# Design review: a minibinder against SufBD

The target is the SufBD protein from Oscillospiraceae, possibly a single domain of it.

Target sequence: MGATETLVTGLRDKDAVYAYSCLKQLRQLSAAGDEVYGFYGDFVEMLADRSAYVRVRGLLLLADNARWDRAGKLDAVLERYLLHITDDKPTAARQCIQALPTVAAAKPHLAGRICAALRAADWRQYADSMQPLIRRDIAAALQAIEQSPGSVSHG

Starting binder sequence: SRALEVGERLVRRNAAGEPIEPTEEEKRVMVELAYENGILSEYDRQRINLEAFEEAFIIEFDEFSEAVERLRRR

The two are predicted to dock like this:
Amino acid sequence: MGATETLVTGLRDKDAVYAYSCLKQLRQLSAAGDEVYGFYGDFVEMLADRSAYVRVRGLLLLADNARWDRAGKLDAVLERYLLHITDDKPTAARQCIQALPTVAAAKPHLAGRICAALRAADWRQYADSMQPLIRRDIAAALQAIEQSPGSVSHG
Amino acid sequence: SRALEVGERLVRRNAAGEPIEPTEEEKRVMVELAYENGILSEYDRQRINLEAFEEAFIIEFDEFSEAVERLRRR
């Protein structure tokens, strides 16, 4: 098993310290090149996991590797990704929202669909203590995406 | 209780009364005091240990915040 494949397997490990270490290493590799992109399908599958930890790890790695996704794998499952703007776990929703500017920067043709989903998000479903934080995150994400030169889209 | 006192000091609010995101140091203090005072008995402490603190705190923050708010209302 190759070194990168071992790290990907570790993302579901029961040892939280080890799993987090794997995530950090995979994020560093994703920033440096396309070595992690070969596992993009695994990260898509993580979006359906019962564990919010696993869902968030998938959301982050999909966003980090969107810049390498010439095949349009994220494009094909964008609707599934965007469902997590209102993830059942409000903190996972926050992580999804905060990752969306990275996705839009990597894929400007998706920016219009991303912004539409952010504007449509029903943040009022969350507890009173979480609503202002999520509302602020949505506003910040929209600002970051819409102020990018490549983000304008009619799609 | 000590957790309640710390929680009140660490849960800052803006002029509109909305909570302000805690700093990383404030988060660490909140988690440790909540654990020491039994607030986090409802959570798996191993998720919030220092070696995986960043991820664990991010994921469990809503439950921690609700537990602190329950203590404030006593």
């Amino acid at each position: 098993m190759g070194a990168t494949e071992t790290l990907v397997t570790g993302l579901r490990d029961k040892d939280a310290v080890y799993a987090y270490s794997c995530l950090k290493q995979l994020r560093q590799l994703s920033a440096a090149g396309d070595e992690v992109y070969g596992f993009y399908g695994d990260f898509v599958e993580m979006l359906a996991d019962r564990s919010a930890y696993v869902r968030v790890r998938g959301l982050l790695l999909l966003a980090d590797n969107a810049r390498w996704d010439r095949a349009g794998k994220l494009d094909a499952v964008l609707e599934r990704y965007l469902l997590h703007i209102t993830d059942d776990k409000p903190t996972a929703a926050r992580q999804c929202i905060q990752a969306l500017p990275t996705v839009a920067a990597a894929k400007p043709h998706l920016a219009g669909r991303i912004c539409a989903a952010l504007r449509a998000a029903d943040w009022r479903q969350y507890a009173d203590s979480m609503q202002p934080l999520i509302r602020r995150d949505i506003a910040a994400a929209l600002q970051a995406i819409e102020q990018s030169p490549g983000s304008v889209s009619h799609g | 209780s000590r957790a309640l006192e710390v929680g009140e000091r660490l849960v800052r609010r803006n002029a509109a009364g909305e909570p302000i995101e805690p700093t990383e140091e404030e988060k660490r203090v909140m988690v440790e005091l909540a654990y020491e005072n039994g607030i986090l008995s409802e959570y798996d402490r191993q998720r919030i240990n220092l070696e995986a603190f960043e991820e664990a705190f991010i994921i469990e923050f809503d439950e921690f915040s609700e537990a602190v708010e329950r203590l404030r209302r006593r």

All structures and changes in binding described here are computational predictions, not experimental observations.

## Round 1: A56→P

A56→P is predicted to be severely damaging relative to the starting design. Binder A56 sits in helix 4 and only grazes target Y53, yet with proline there the binder has no reliable placement on the target. Proline lacks the backbone NH that a helix needs, so the likely cause is distortion of the main binding helix. The starting design remains the incumbent.

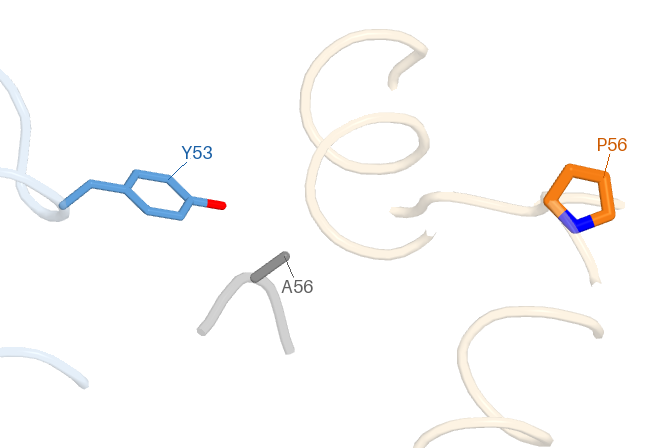
A56→P near target Y53, with the variant laid onto the earlier pose; the old side chain is gray, the new one orange and target residues blue. Dashes in these pictures mark polar contacts in a single prediction; a bond that most other predictions lack is treated as absent in the text.

## Round 2: E55→W + E60→T

E55→W + E60→T ranks far lower than the incumbent. Both glutamates belong to binder helix 4. E55 lies against target Y20 and Y53 and forms a salt bridge with target R57, while E60 rests against and hydrogen-bonds to target Y53 and pairs with target K89. The variant yields no trustworthy complex and is dropped. Lost charge pairing and tryptophan's bulk are plausible causes, but the mutations' effects cannot be separated.

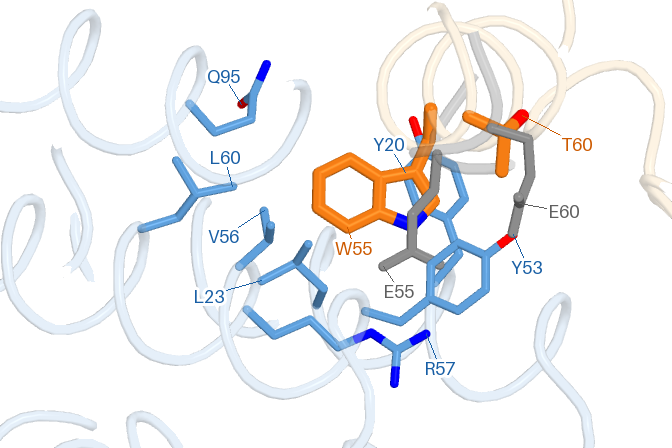
E55→W + E60→T among target residues including Y20, Y53, V56 and R57.

## Round 3: N14→Y + Q46→R

N14→Y + Q46→R is computed to be favorable. In binder helix 1, N14 has no lasting contact, whereas tyrosine leans on target R94 and makes a backbone hydrogen bond with it. Position 46, in helix 3, has no steady partner as either residue. Elsewhere, binder E54 lets go of target Y20, and binder D62 of target P90. The larger side chain's reach to R94 may explain the gain, although neither mutation is tested alone. Both carry forward.

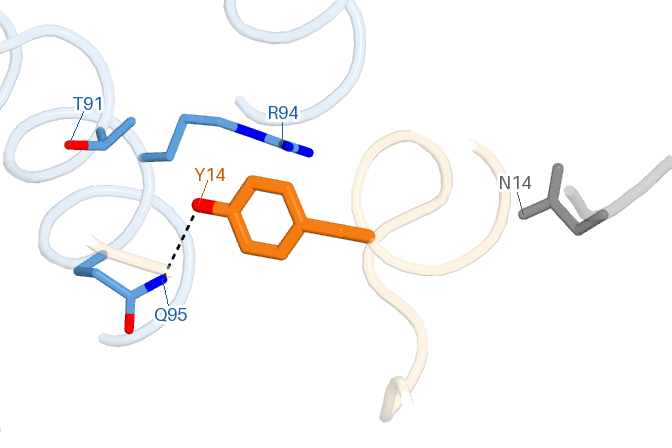
N14→Y beside target T91, R94 and Q95, with the old binder laid onto the new pose.

## Round 4: E51→V + F61→R

E51→V + F61→R is predicted to be very harmful. In the incumbent's helix 4, E51 contacts target Y20 and pairs with target K24, and F61 nestles against target M130 and L133. No dependable binding mode emerges for the variant. Valine removes a charge and suits helices poorly, while arginine brings a charge to a hydrophobic patch. Either or both could be responsible, and neither is kept.

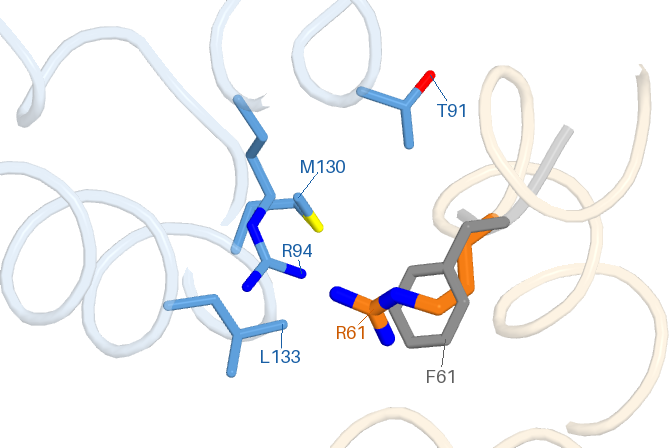
F61→R with target T91, R94, M130 and L133.

## Round 5: E60→Y

With E60→Y, the design ranks far lower. Binder E60 hydrogen-bonds to target Y53 and forms a salt bridge with target K89; the tyrosine variant cannot be placed with confidence. Tyrosine can hydrogen-bond but is bulky and neutral, which suggests that this site needs a carboxylate. E60 stays.

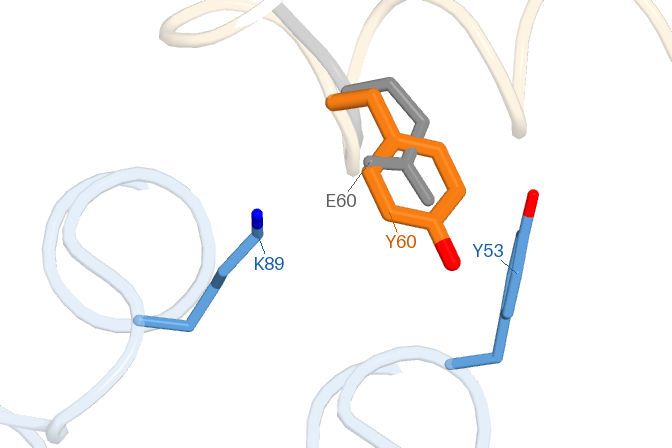
E60→Y next to target Y53 and K89.

## Round 6: A56→S

A56→S is predicted to be harmless, ranking about level with the incumbent. Serine brushes target Y53 as lightly as alanine does, and binder A52 picks up contact with target Y20 to no clear benefit. Set beside the proline result, this suggests that an intact helix matters more here than the polarity of a small side chain. The incumbent keeps A56.

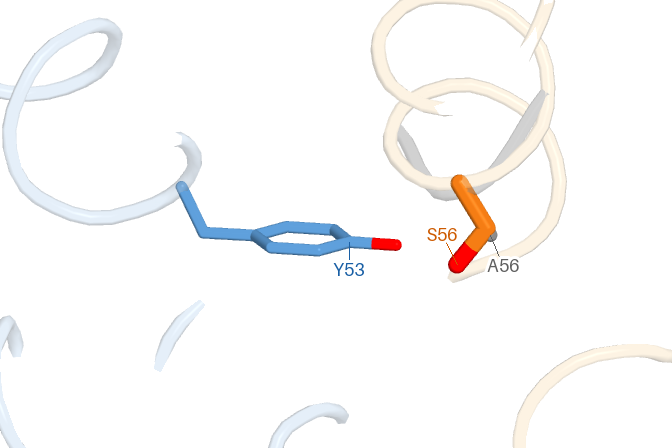
A56→S alongside target Y53.

## Round 7: E55→K

E55→K is computed to be strongly unfavorable. Binder E55 lies against target Y20 and Y53 with its charge matched to target R57, and the lysine variant finds no convincing position on the target. Lysine still offers an aliphatic stem to the rings, so replacing attraction to R57 with repulsion is the probable problem. The mutation is discarded.

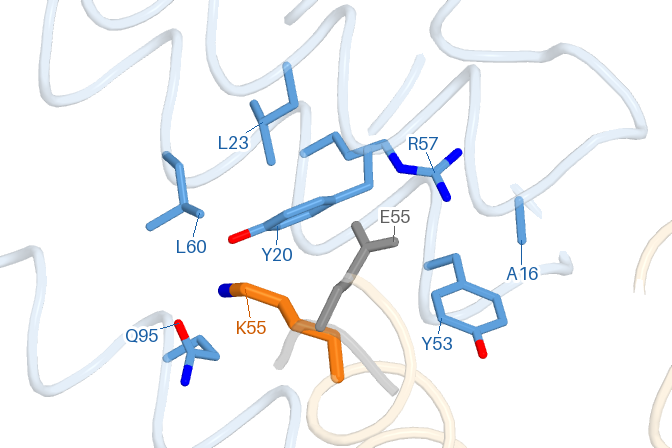
E55→K amid target residues including Y20, L23, Y53 and R57.

## Round 8: I59→P

The prediction for I59→P is that it is highly damaging. Binder I59, in helix 4, fits against target Y53 and V56 and makes a backbone hydrogen bond with target T91. With proline, the bound arrangement becomes uncertain. The substitution probably both bends the helix and removes a well-fitted hydrophobic side chain. I59 is retained.

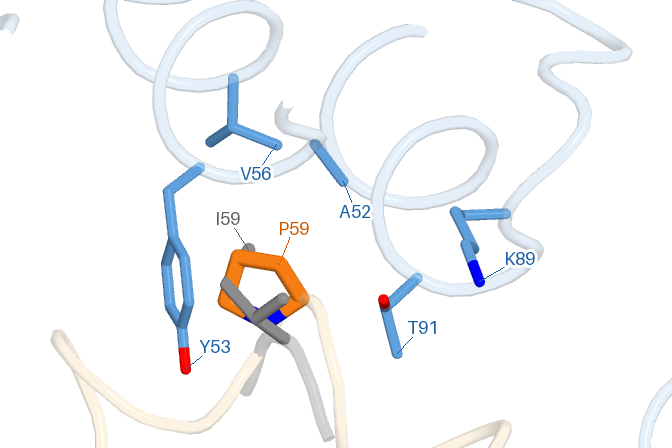
I59→P with target A52, Y53, V56, K89 and T91.

## Round 9: S65→L

S65→L is predicted to be helpful. Binder S65, further along helix 4, has no persistent contact, but leucine reaches target S129, and binder D62 regains its contact with target P90. A moderately sized nonpolar side chain plausibly covers this edge of the interface better than serine does. The variant becomes the incumbent.

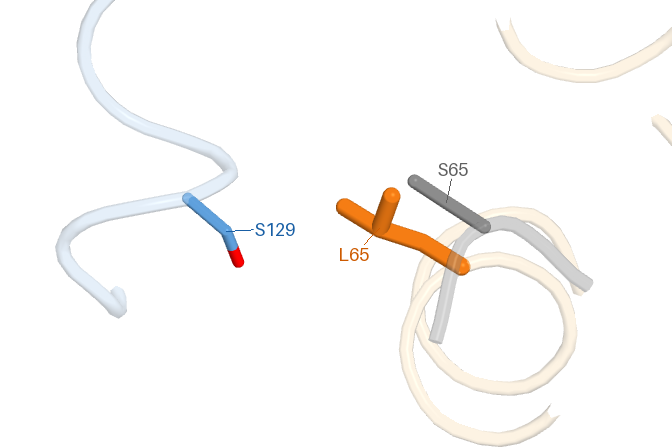
S65→L opposite target S129.

## Round 10: E60→D

E60→D ranks lower than the incumbent. Aspartate preserves the packing and hydrogen bond with target Y53 and the salt bridge with target K89. Binder I59 even gains contact with target A52, and binder E63 pairs with target K89, so the contacts do not explain the decline. The shorter acid may reach the same partners with poorer geometry. Glutamate stays.

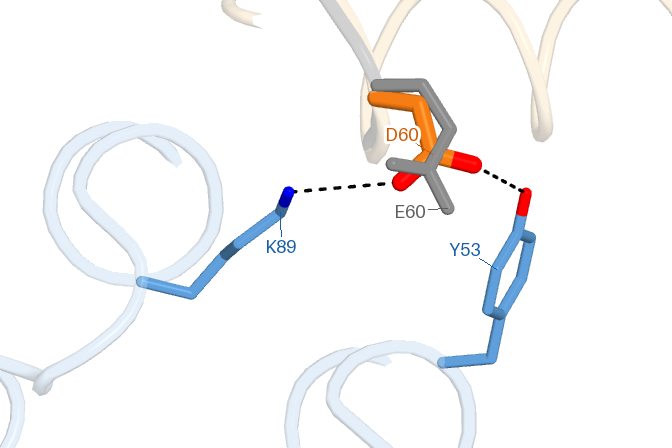
E60→D with target Y53 and K89.

## Round 11: L65→V

L65→V is predicted to be tolerated, with no real change in rank. Binder L65 sits firmly against target S129, while valine only skims it. Close contact with S129 therefore seems inessential, and aliphatic character may be what counts. With nothing gained, the incumbent holds on to leucine.

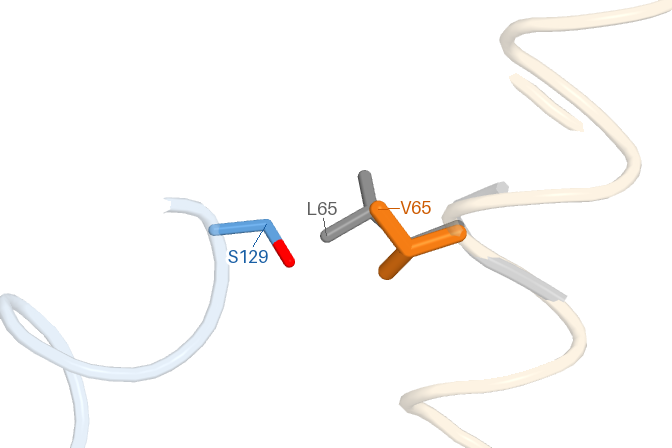
L65→V near target S129.

## Round 12: L65→Y

L65→Y is computed to be unfavorable. Tyrosine meets target S129 as leucine does, and binder I59 adds contact with target A52, which leaves the loss unexplained by the contacts. A large ring with a polar tip may suit this edge less well than a compact aliphatic group. L65 remains.

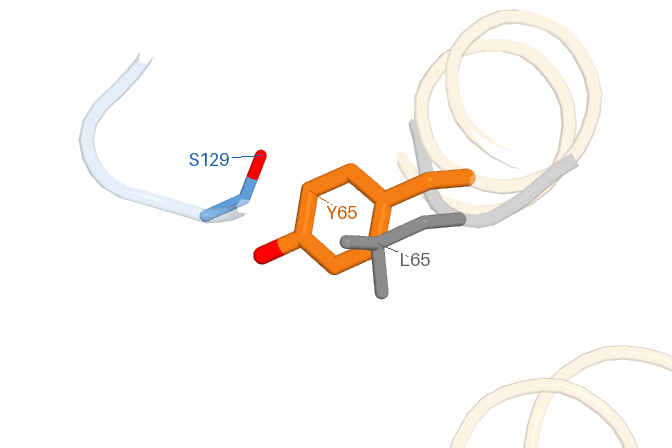
L65→Y beside target S129.

## Round 13: E55→D

E55→D ranks about the same as the incumbent. Like glutamate, aspartate lies against target Y20 and Y53 and pairs with target R57. Nearby, binder R47 takes over from binder N49 in contacting target V17. Given the lysine result, position 55 appears to need negative charge while being less particular about length than position 60. The incumbent is unchanged.

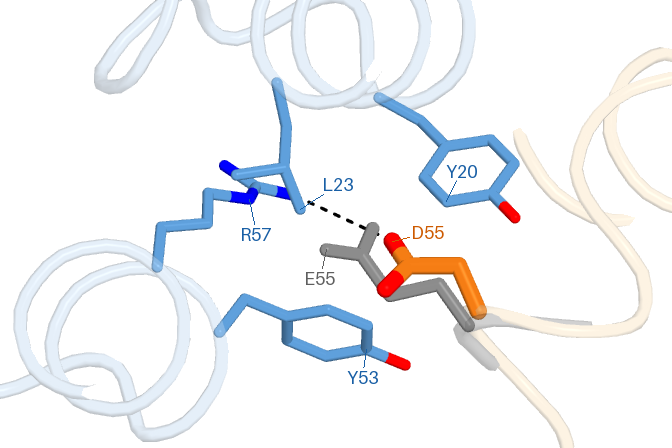
E55→D with target Y20, L23, Y53 and R57.

## Round 14: E60→K + L65→A

Together, E60→K + L65→A are predicted to be very harmful. Lysine gives up the hydrogen bond to target Y53, which it now scarcely reaches, and the salt bridge to target K89. Alanine falls short of target S129. Binder F61 also loses target L133, and binder D62 loses its salt bridge with target K89 and its contact with target P90, though binder Y14 gains a backbone hydrogen bond with target R94.

Repulsion from K89 would fit the other results at position 60, but the share due to alanine is unknown. Both mutations are dropped.

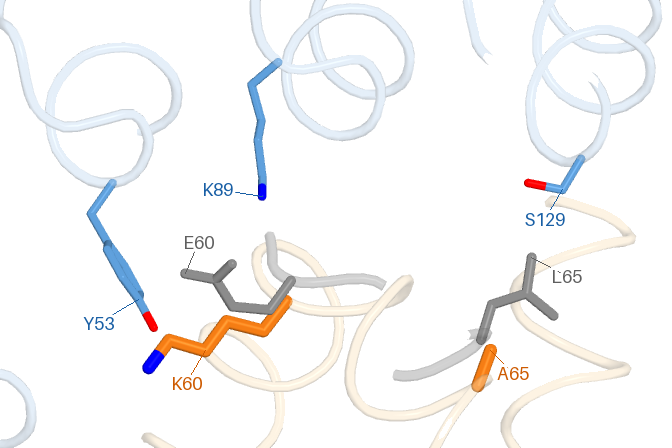
E60→K + L65→A with target Y53, K89 and S129.

## Round 15: E51→D

E51→D is predicted to be advantageous. Binder E51, near the start of helix 4, forms a salt bridge with target K24, whereas aspartate makes only glancing contact with target Y20 and K24. The contacts thus do not account for the gain. Aspartate is often well suited to the first turn of a helix, which is one possible reason. D51 joins the incumbent.

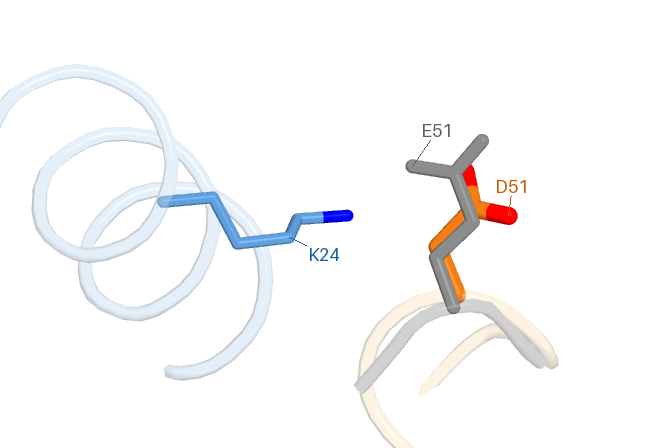
E51→D near target K24.

## Round 16: N49→M

With N49→M, the design ranks lower. Binder N49, in the loop before helix 4, rests against target V17, and methionine holds no steady contact. A new hydrogen bond from binder Y14 to target Q95 and contact between binder D51 and target V17 do not compensate. The short polar asparagine may shape the loop in a way that methionine cannot. N49 is kept.

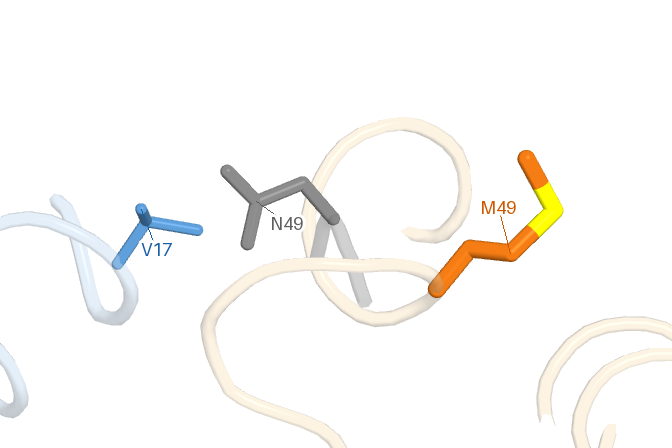
N49→M next to target V17.

## Round 17: I48→V

I48→V is predicted to be harmful. In the same binder loop, isoleucine and valine are both only marginally in contact with target V17, and binder Y14 gains a hydrogen bond to target Q95. Nothing in these contacts explains the result; the missing methyl group may matter for the binder's own packing. Isoleucine stays.

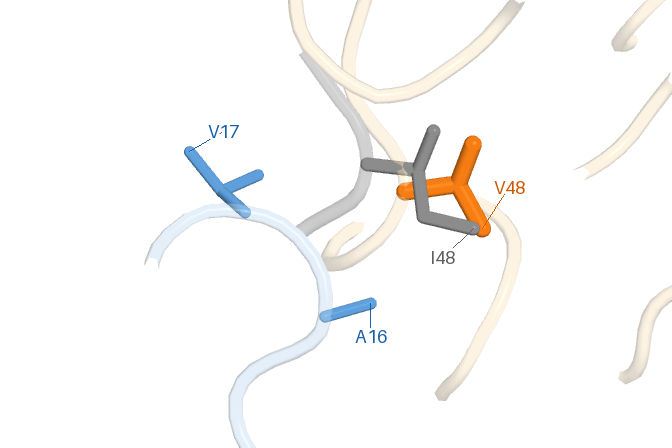
I48→V by target A16 and V17.

## Round 18: L50→E + E54→R

L50→E + E54→R ranks higher than the incumbent. Both positions are in binder helix 4. Position 50 has no stable target contact before or after, and arginine at 54 gives up glutamate's hydrogen bond to target Y20 without finding another target partner. Elsewhere, binder Y14 gains a hydrogen bond to target R94, and binder D44 gains one to the backbone of target A16 while coming close to the like-charged target D15.

The benefit is probably indirect. E50 and R54 are a helical turn apart and could stabilize the helix by pairing, but neither can be credited alone. Both carry forward.

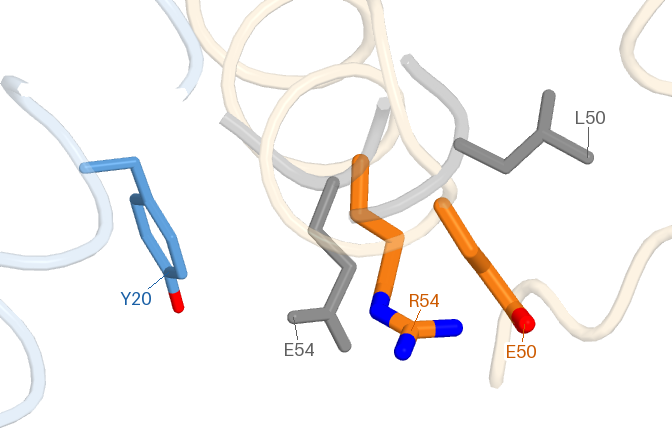
L50→E + E54→R with target Y20.

## The resulting design: N14→Y + Q46→R + L50→E + E51→D + E54→R + S65→L

The round 18 variant is the best overall. It ranks far higher than the starting design, and its interface is predicted with confidence.

Final binder sequence: SRALEVGERLVRRYAAGEPIEPTEEEKRVMVELAYENGILSEYDRRRINEDAFREAFIIEFDEFLEAVERLRRR

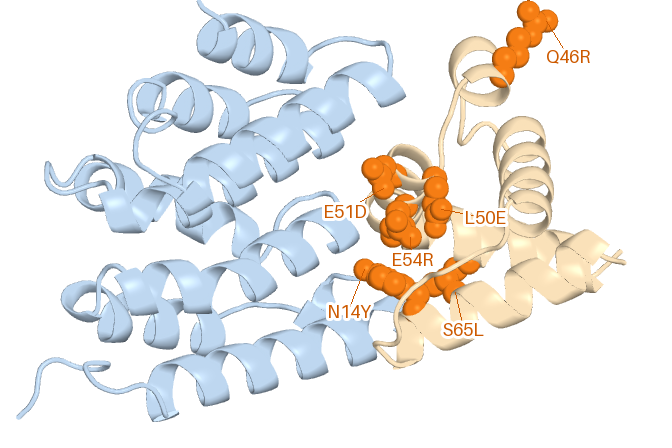
The whole final complex, with the target pale blue, the binder pale orange and side chains that differ from the start as orange spheres.

## What this target wants from a binder

The predictions favor an unbroken helix that presents acids to the target's basic residues. In the final model, binder D51 pairs with target K24, binder E55 with target R57, and binder E60 and D62 with target K89. Length preferences differ: aspartate is favored at 51, either acid serves at 55, and glutamate is favored at 60, where it also hydrogen-bonds to target Y53.

Nonpolar side chains fill in between the acids. Binder I59 meets target A52, Y53 and V56, binder I58 meets target Q95, and binder F61 covers target M130 and L133. These look worth preserving, although conservative replacements are untested. At binder position 65 the predictions favor leucine or valine, and at 56 they accept alanine or serine.

Beyond that helix, the favored design keeps binder I48 and N49 near target V17 and sets binder Y14 against target R94. Binder Y43 and R47 engage target D15, and binder A15 makes a backbone hydrogen bond with target R136, though no round probes those positions.

The predictions argue against proline within the binding helix, loss or reversal of negative charge at binder positions 55 and 60, tyrosine at 65, valine at 48 and methionine at 49. They also caution against judging by contacts alone, since variants that add contacts can rank lower and one that loosens a salt bridge ranks higher.